# A helical minibinder against a DsrE family protein

The starting design was a 69-residue minibinder that laid its first two helices against a largely helical surface of a DsrE family protein from an Acidimicrobiia bacterium.

Target sequence: MNKRKIIFYSSTGPDADDGAWRAFRYAERAANADVEAEIVLVGPATGLMRRDARNRLEGKVRDSVDAVLAMDVPIWLSPGCAEYRGVTDVDLKETGAAVREMGEMFQDIAAGAQLFPCDS

Starting binder: SMSKRISRVMANVDLSKADAIDSALNIVRAAIKQNKKQATGKNKKEAAKLQKKYKKAEKRLEKELKKLS

Folding the sequences together gives this model.
Amino acid sequence: MNKRKIIFYSSTGPDADDGAWRAFRYAERAANADVEAEIVLVGPATGLMRRDARNRLEGKVRDSVDAVLAMDVPIWLSPGCAEYRGVTDVDLKETGAAVREMGEMFQDIAAGAQLFPCDS
Amino acid sequence: SMSKRISRVMANVDLSKADAIDSALNIVRAAIKQNKKQATGKNKKEAAKLQKKYKKAEKRLEKELKKLS
Repeated sequence: MNKRKIIFYSSTGPDADDGAWRAFRYAERAANADVEAEIVLVGPATGLMRRDARNRLEGKVRDSVDAVLAMDVPIWLSPGCAEYRGVTDVDLKETGAAVREMGEMFQDIAAGAQLFPCDS
Repeated sequence: SMSKRISRVMANVDLSKADAIDSALNIVRAAIKQNKKQATGKNKKEAAKLQKKYKKAEKRLEKELKKLS
């Protein structure tokens, strides 16, 4: 039996009016409740892993992103989206995030992972 | 011991760049805050050890940041 986990899915990036904090806050709370959690970032949300974007974050978004970065919650980025947003290998090393083909997320879902969409 | 994520942060930070150090400081400070929240009676001794290690990392990063100013 593949282990069950929750995948917190977000496309909300650093320039959105609101909502970029949700995937991070929810993953933090799930992990603190001993639920296996990971985050998948697509589209504009991949830009949250750039150092310059992270250093401009404020308030709840900054707090939620920094909290997850201090934890062992996996953070996966869609490869094309990360490249388009200028996420570098240095950004990945500094955050511990990694690019991952979307097919692997679908395989996880087929094996029992639950997708939690965090946009709006 | 220090979490894998904080060990990675300290191993990979570019100490020649102020914005890289600022980013690492934010993450280390978040770890300090989380460790305080999670320090309960059962794990108080281990939490105190981790707090010392995280504070040392914070102080090292603050020292390196001052060198660049």

Every structure and binding outcome described here was computed, and none was measured.

On binder helix 1, Arg5 hydrogen-bonded to the target backbone at Leu69, Met71, Val73 and Thr95. Ile6 touched target Ala70, and Asn12 bonded to the backbone of target Lys93.

On helix 2, Asp19 and Ala20 met target Arg51, while Ser23 and Asn26 hydrogen-bonded to target Arg54 and Arg62, respectively. Ile27, Ala30 and Gln34 lay along the target helix running from Asp66 to Ala70, and Gln38 bonded to target Asn32.

## p.Asp22Lys

Predicted binding was much stronger with p.Asp22Lys. Both side chains only grazed target Asn55, so local contacts did not explain the gain. Elsewhere, binder Arg5 exchanged a backbone hydrogen bond to target Asp72 for a salt bridge. The charge reversal may have suited the target's acidic surface at longer range. This mutant became the running best.

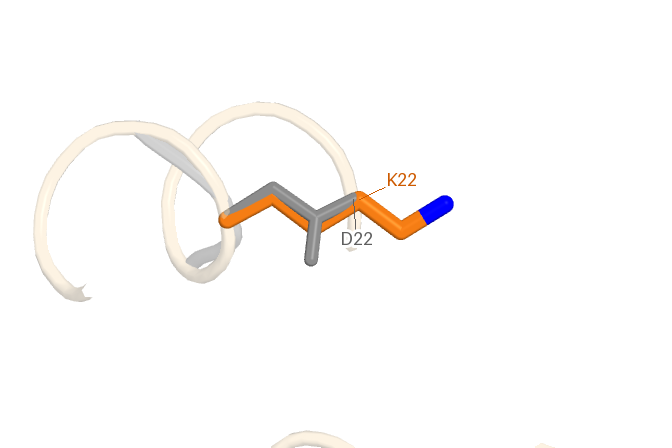
The p.Asp22Lys site, with the old side chain gray and the new one orange; target residues, blue in these close-ups, are too distant to appear here. Only one of the repeated predictions is pictured each time, with dashes for its possible hydrogen bonds; the description keeps to bonds found in a majority of the models.

## p.Ala30Phe

The p.Ala30Phe mutant ranked far lower. Alanine on helix 2 had rested against target Asp66, whereas phenylalanine gave no reliable pose. The ring was probably too bulky for this close approach between helices.

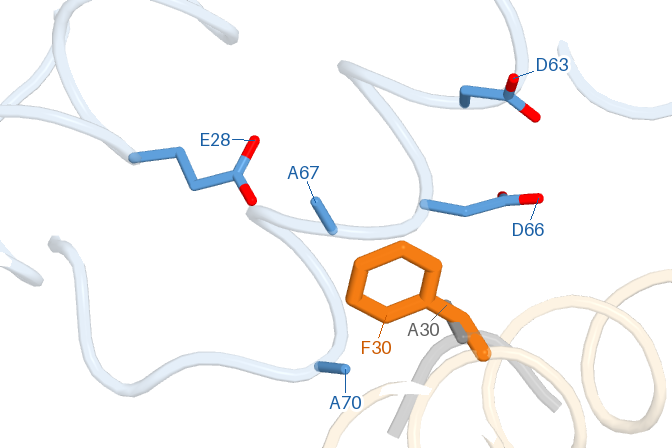
The p.Ala30Phe mutation with target Glu28, Asp63, Asp66, Ala67 and Ala70.

## p.Ile27Val

With p.Ile27Val, the modelled interaction got weaker. Valine still touched target Leu69 and Ala70, but binder Arg5 lost its salt bridge to target Asp72. One carbon smaller than isoleucine, valine may have filled this nonpolar patch less well.

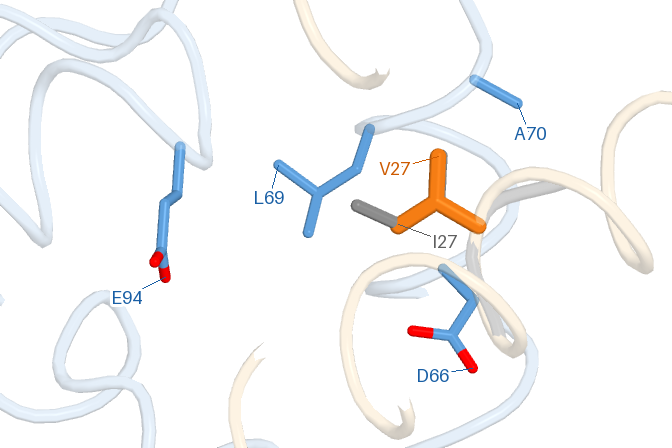
The p.Ile27Val mutation with target Asp66, Leu69, Ala70 and Glu94.

## p.Ser23Ala

The p.Ser23Ala mutation was predicted to boost binding. Serine had hydrogen-bonded to target Arg54, while alanine only brushed target Arg51, Arg54 and Asn55. The bond was apparently dispensable, and alanine's greater preference for helices may have steadied helix 2. The mutation joined Lys22 in the running best.

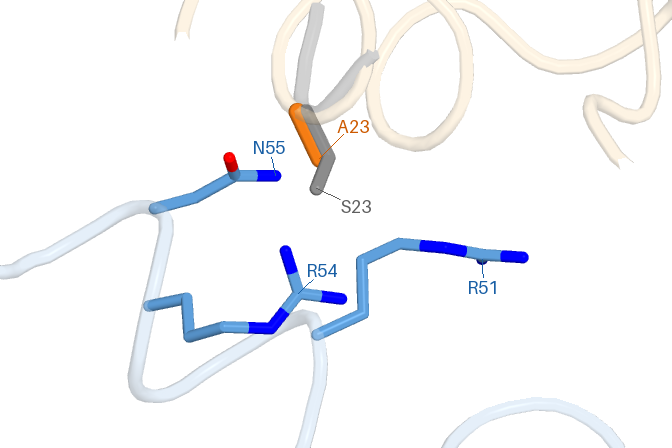
The p.Ser23Ala mutation with target Arg51, Arg54 and Asn55.

## p.Ala30Gly

The design ranked far worse with p.Ala30Gly, and no dependable pose emerged. Glycine removed the methyl group that had touched target Asp66 and probably loosened the helix. Taken with the phenylalanine result, this suggested a need for a small side chain.

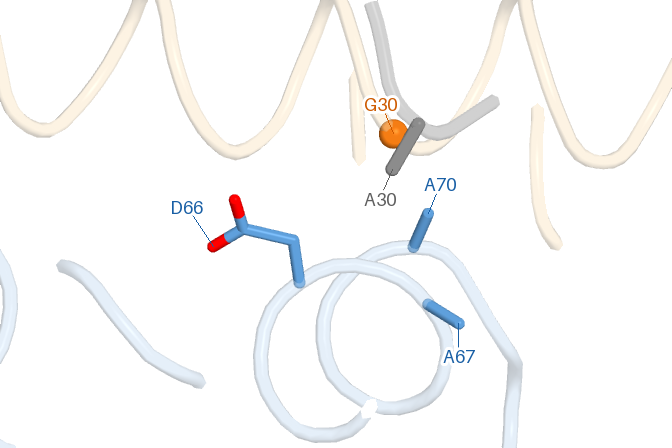
The p.Ala30Gly mutation with target Asp66, Ala67 and Ala70.

## p.Asn12His

Predicted binding was far weaker for p.Asn12His. Asparagine on helix 1 had lain against target Lys93 and bonded to its backbone, but the histidine mutant could not be placed with confidence. A rigid imidazole may have been unable to reproduce the amide's geometry.

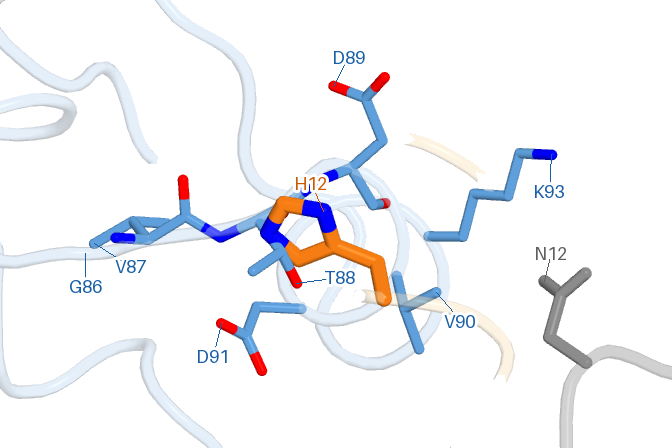
The p.Asn12His mutant overlaid on the earlier pose, near target Gly86 to Asp91 and Lys93.

## p.Asn26Ser

The ranking was essentially unchanged by p.Asn26Ser. In the running best, asparagine only skimmed target Asn55, Arg62 and Asp66. Serine hydrogen-bonded to the latter two, and binder Ser1 gained a backbone bond to target Asp72. Such bonds may add little where water competes for the same partners. Asn26 was retained.

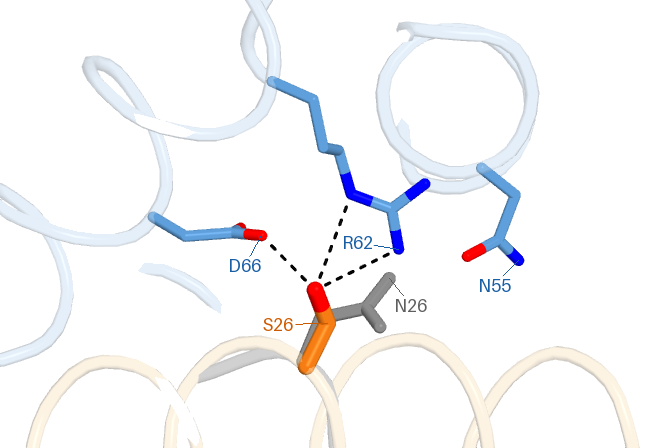
The p.Asn26Ser mutation with target Asn55, Arg62 and Asp66.

## p.Ala30Tyr

The modelled interaction got much weaker with p.Ala30Tyr. Tyrosine extended alanine's contact with target Asp66 to Ala67 and Ala70 and hydrogen-bonded to target Glu28. Binder Ser1 also bonded to target Asp72. However, binder Gln34, one turn along, lost its bond to the backbone of target Ala67 and its packing against Ala67 and Met71. The ring seemed to make its contacts at a neighbor's expense.

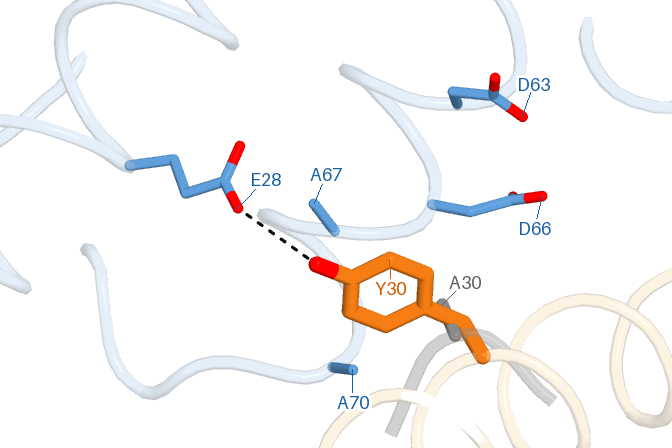
The p.Ala30Tyr mutation with target Glu28, Asp63, Asp66, Ala67 and Ala70.

## p.Ala20Tyr

The p.Ala20Tyr mutant ranked much worse. Alanine had sat against target Arg51, and tyrosine left the pose uncertain. Aromatic rings can stack with arginine, but there was probably too little room here.

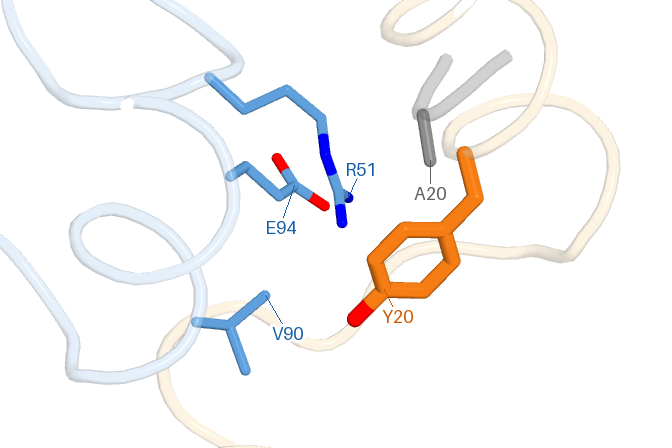
The p.Ala20Tyr mutant overlaid on the earlier pose, near target Arg51, Val90 and Glu94.

## p.Arg5Ala

The p.Arg5Ala mutation was predicted to diminish binding sharply. Arginine had lain across target Leu69, Ala70 and Met71 and bonded to the Met71 backbone. Its long chain and guanidinium group suit a helix end, where backbone carbonyls are exposed. Alanine offered neither feature, which probably explained the lack of a credible pose.

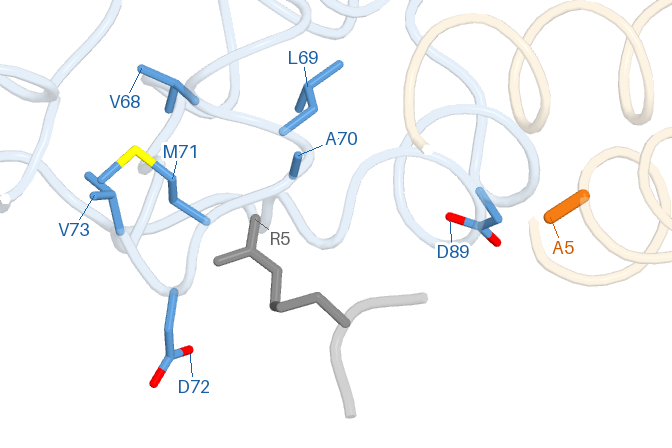
The p.Arg5Ala mutant overlaid on the earlier pose, near target Val68 to Val73 and Asp89.

## p.Ala23Arg

With p.Ala23Arg, the design ranked far lower and had no well-defined pose. Alanine had sat lightly beside target Arg51, Arg54 and Asn55. Arginine presumably crowded this spot while bringing positive charge close to two target arginines.

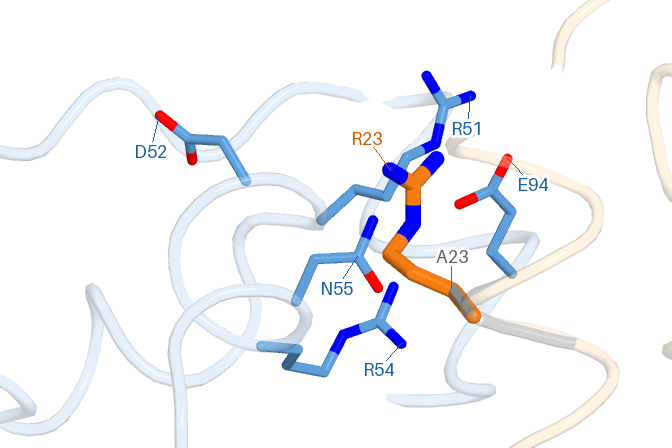
The p.Ala23Arg mutant overlaid on the earlier pose, near target Arg51, Asp52, Arg54, Asn55 and Glu94.

## p.Ile27Met

Predicted binding became much weaker with p.Ile27Met. Isoleucine's contact with target Leu69 and Ala70 gave way to an unreliable pose. Since valine had also fared worse, the patch appeared to select for isoleucine's size and branched shape, beyond simple hydrophobicity.

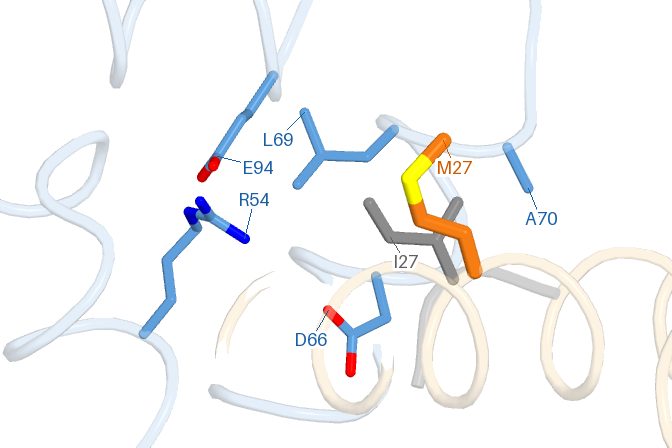
The p.Ile27Met mutant overlaid on the earlier pose, near target Arg54, Asp66, Leu69, Ala70 and Glu94.

## p.Asp19Ala

The p.Asp19Ala mutant ranked far worse. Aspartate had nestled against target Arg51, forming a salt bridge, and its backbone had bonded to target Asn55. Alanine could not supply the charge pair, and the model found no convincing pose.

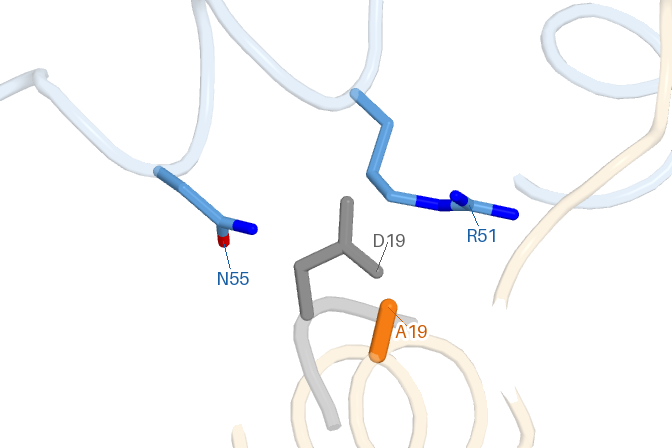
The p.Asp19Ala mutant overlaid on the earlier pose, near target Arg51 and Asn55.

## p.Asp19Gln

For p.Asp19Gln, the modelled interaction got far weaker and the pose was doubtful. Glutamine can hydrogen-bond, but it is longer than aspartate and neutral. Polarity alone did not seem to replace the salt bridge to target Arg51.

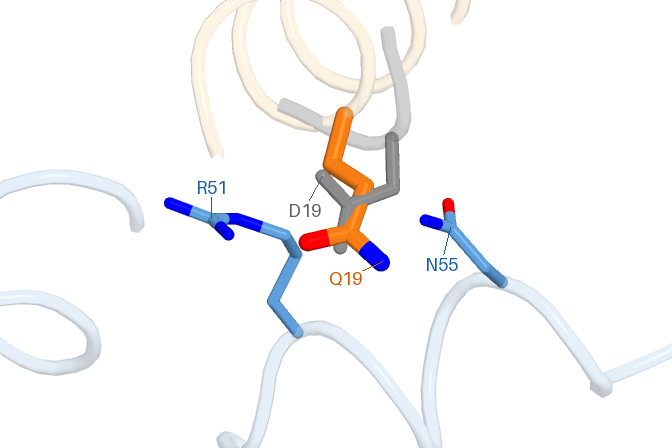
The p.Asp19Gln mutant overlaid on the earlier pose, near target Arg51 and Asn55.

## p.Asp19Pro

The p.Asp19Pro mutation was predicted to diminish binding greatly, leaving no trustworthy pose. Proline lacks a backbone NH and might have disturbed the bond to target Asn55. However, all three replacements had removed the carboxylate facing target Arg51, making that the simplest shared explanation.

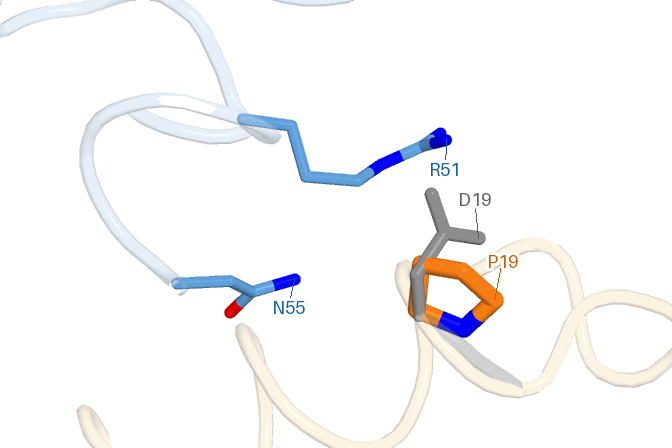
The p.Asp19Pro mutant overlaid on the earlier pose, near target Arg51 and Asn55.

## p.Tyr54Phe

The p.Tyr54Phe mutant ranked higher. Neither ring, on binder helix 3, made a lasting contact with the target. Elsewhere, binder Ser1 gained a backbone bond to target Asp72, and binder Arg5 lost its bond to the backbone of target Met71. These shifts did not clearly explain the result, though removing the hydroxyl may have improved the binder's internal packing. Phe54 was carried into the running best.

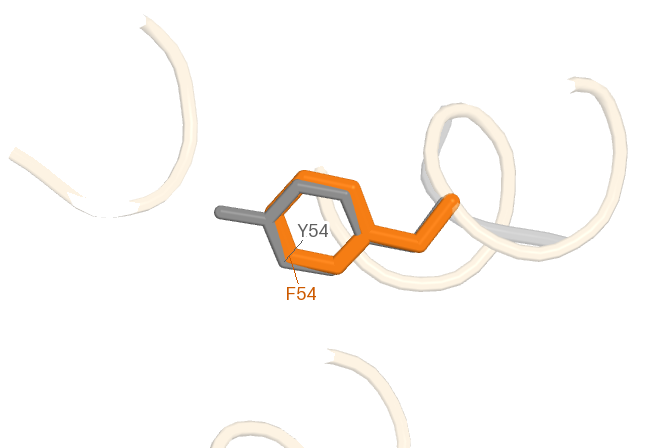
The p.Tyr54Phe site, with no target residue near enough to be shown.

## p.Ala30Glu

Predicted binding was much weaker with p.Ala30Glu, and the pose could not be settled. Glutamate put a carboxylate where alanine had touched target Asp66, inviting repulsion. Neutral replacements had also fared badly, so the broader constraint was probably a close fit to alanine's methyl group.

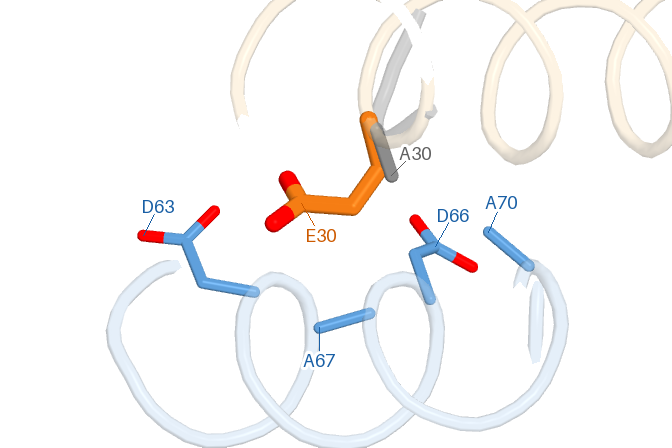
The p.Ala30Glu mutant overlaid on the earlier pose, near target Asp63, Asp66, Ala67 and Ala70.

## p.Ala23Phe

The design ranked far lower with p.Ala23Phe. Alanine's light contact with target Arg51, Arg54 and Asn55 was replaced by an uncertain pose. As neutral phenylalanine and charged arginine both scored poorly, limited space was the likely common cause.

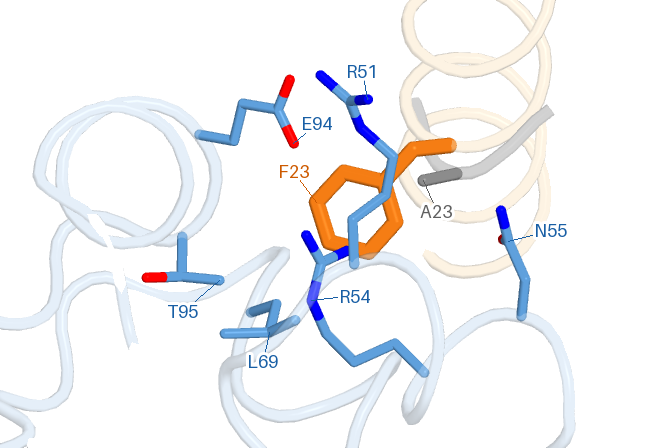
The p.Ala23Phe mutant overlaid on the earlier pose, near target Arg51, Arg54, Asn55, Leu69, Glu94 and Thr95.

## The combined design: p.Asp22Lys/p.Ser23Ala/p.Tyr54Phe

The best design overall carried these three mutations and ranked far above the start, with a confidently predicted interface.

Final binder: SMSKRISRVMANVDLSKADAIKAALNIVRAAIKQNKKQATGKNKKEAAKLQKKFKKAEKRLEKELKKLS

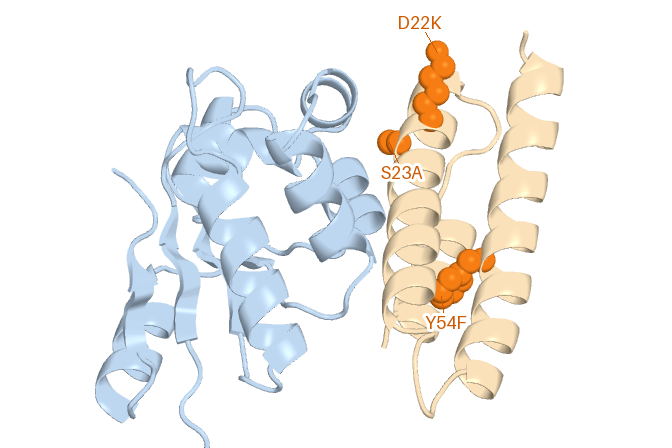
The final complex, with the target pale blue, the binder pale orange and the side chains of p.Asp22Lys/p.Ser23Ala/p.Tyr54Phe as orange spheres.

## What the target wants from a binder

The predictions favored keeping three polar anchors on the binder. Arg5 finished bonded to the backbone of target Leu69, Glu94 and Thr95, Asn12 to the backbone of target Lys93, and Asp19 in a salt bridge with target Arg51. They also favored Ile27 against target Leu69 and Ala70, and alanine at binder positions 20, 23 and 30. Binder Gln34 bonded to the backbone of target Ala67 but was never itself varied, while position 26 accepted asparagine or serine.

The predicted gains came from residues with little or no direct contact: Lys22, Ala23 and Phe54 of the binder. The models disfavored bulky side chains at the three alanine sites, glycine or glutamate at position 30, valine or methionine at 27, and every tested replacement of an anchor. Extra hydrogen bonds did not by themselves make predicted binding stronger.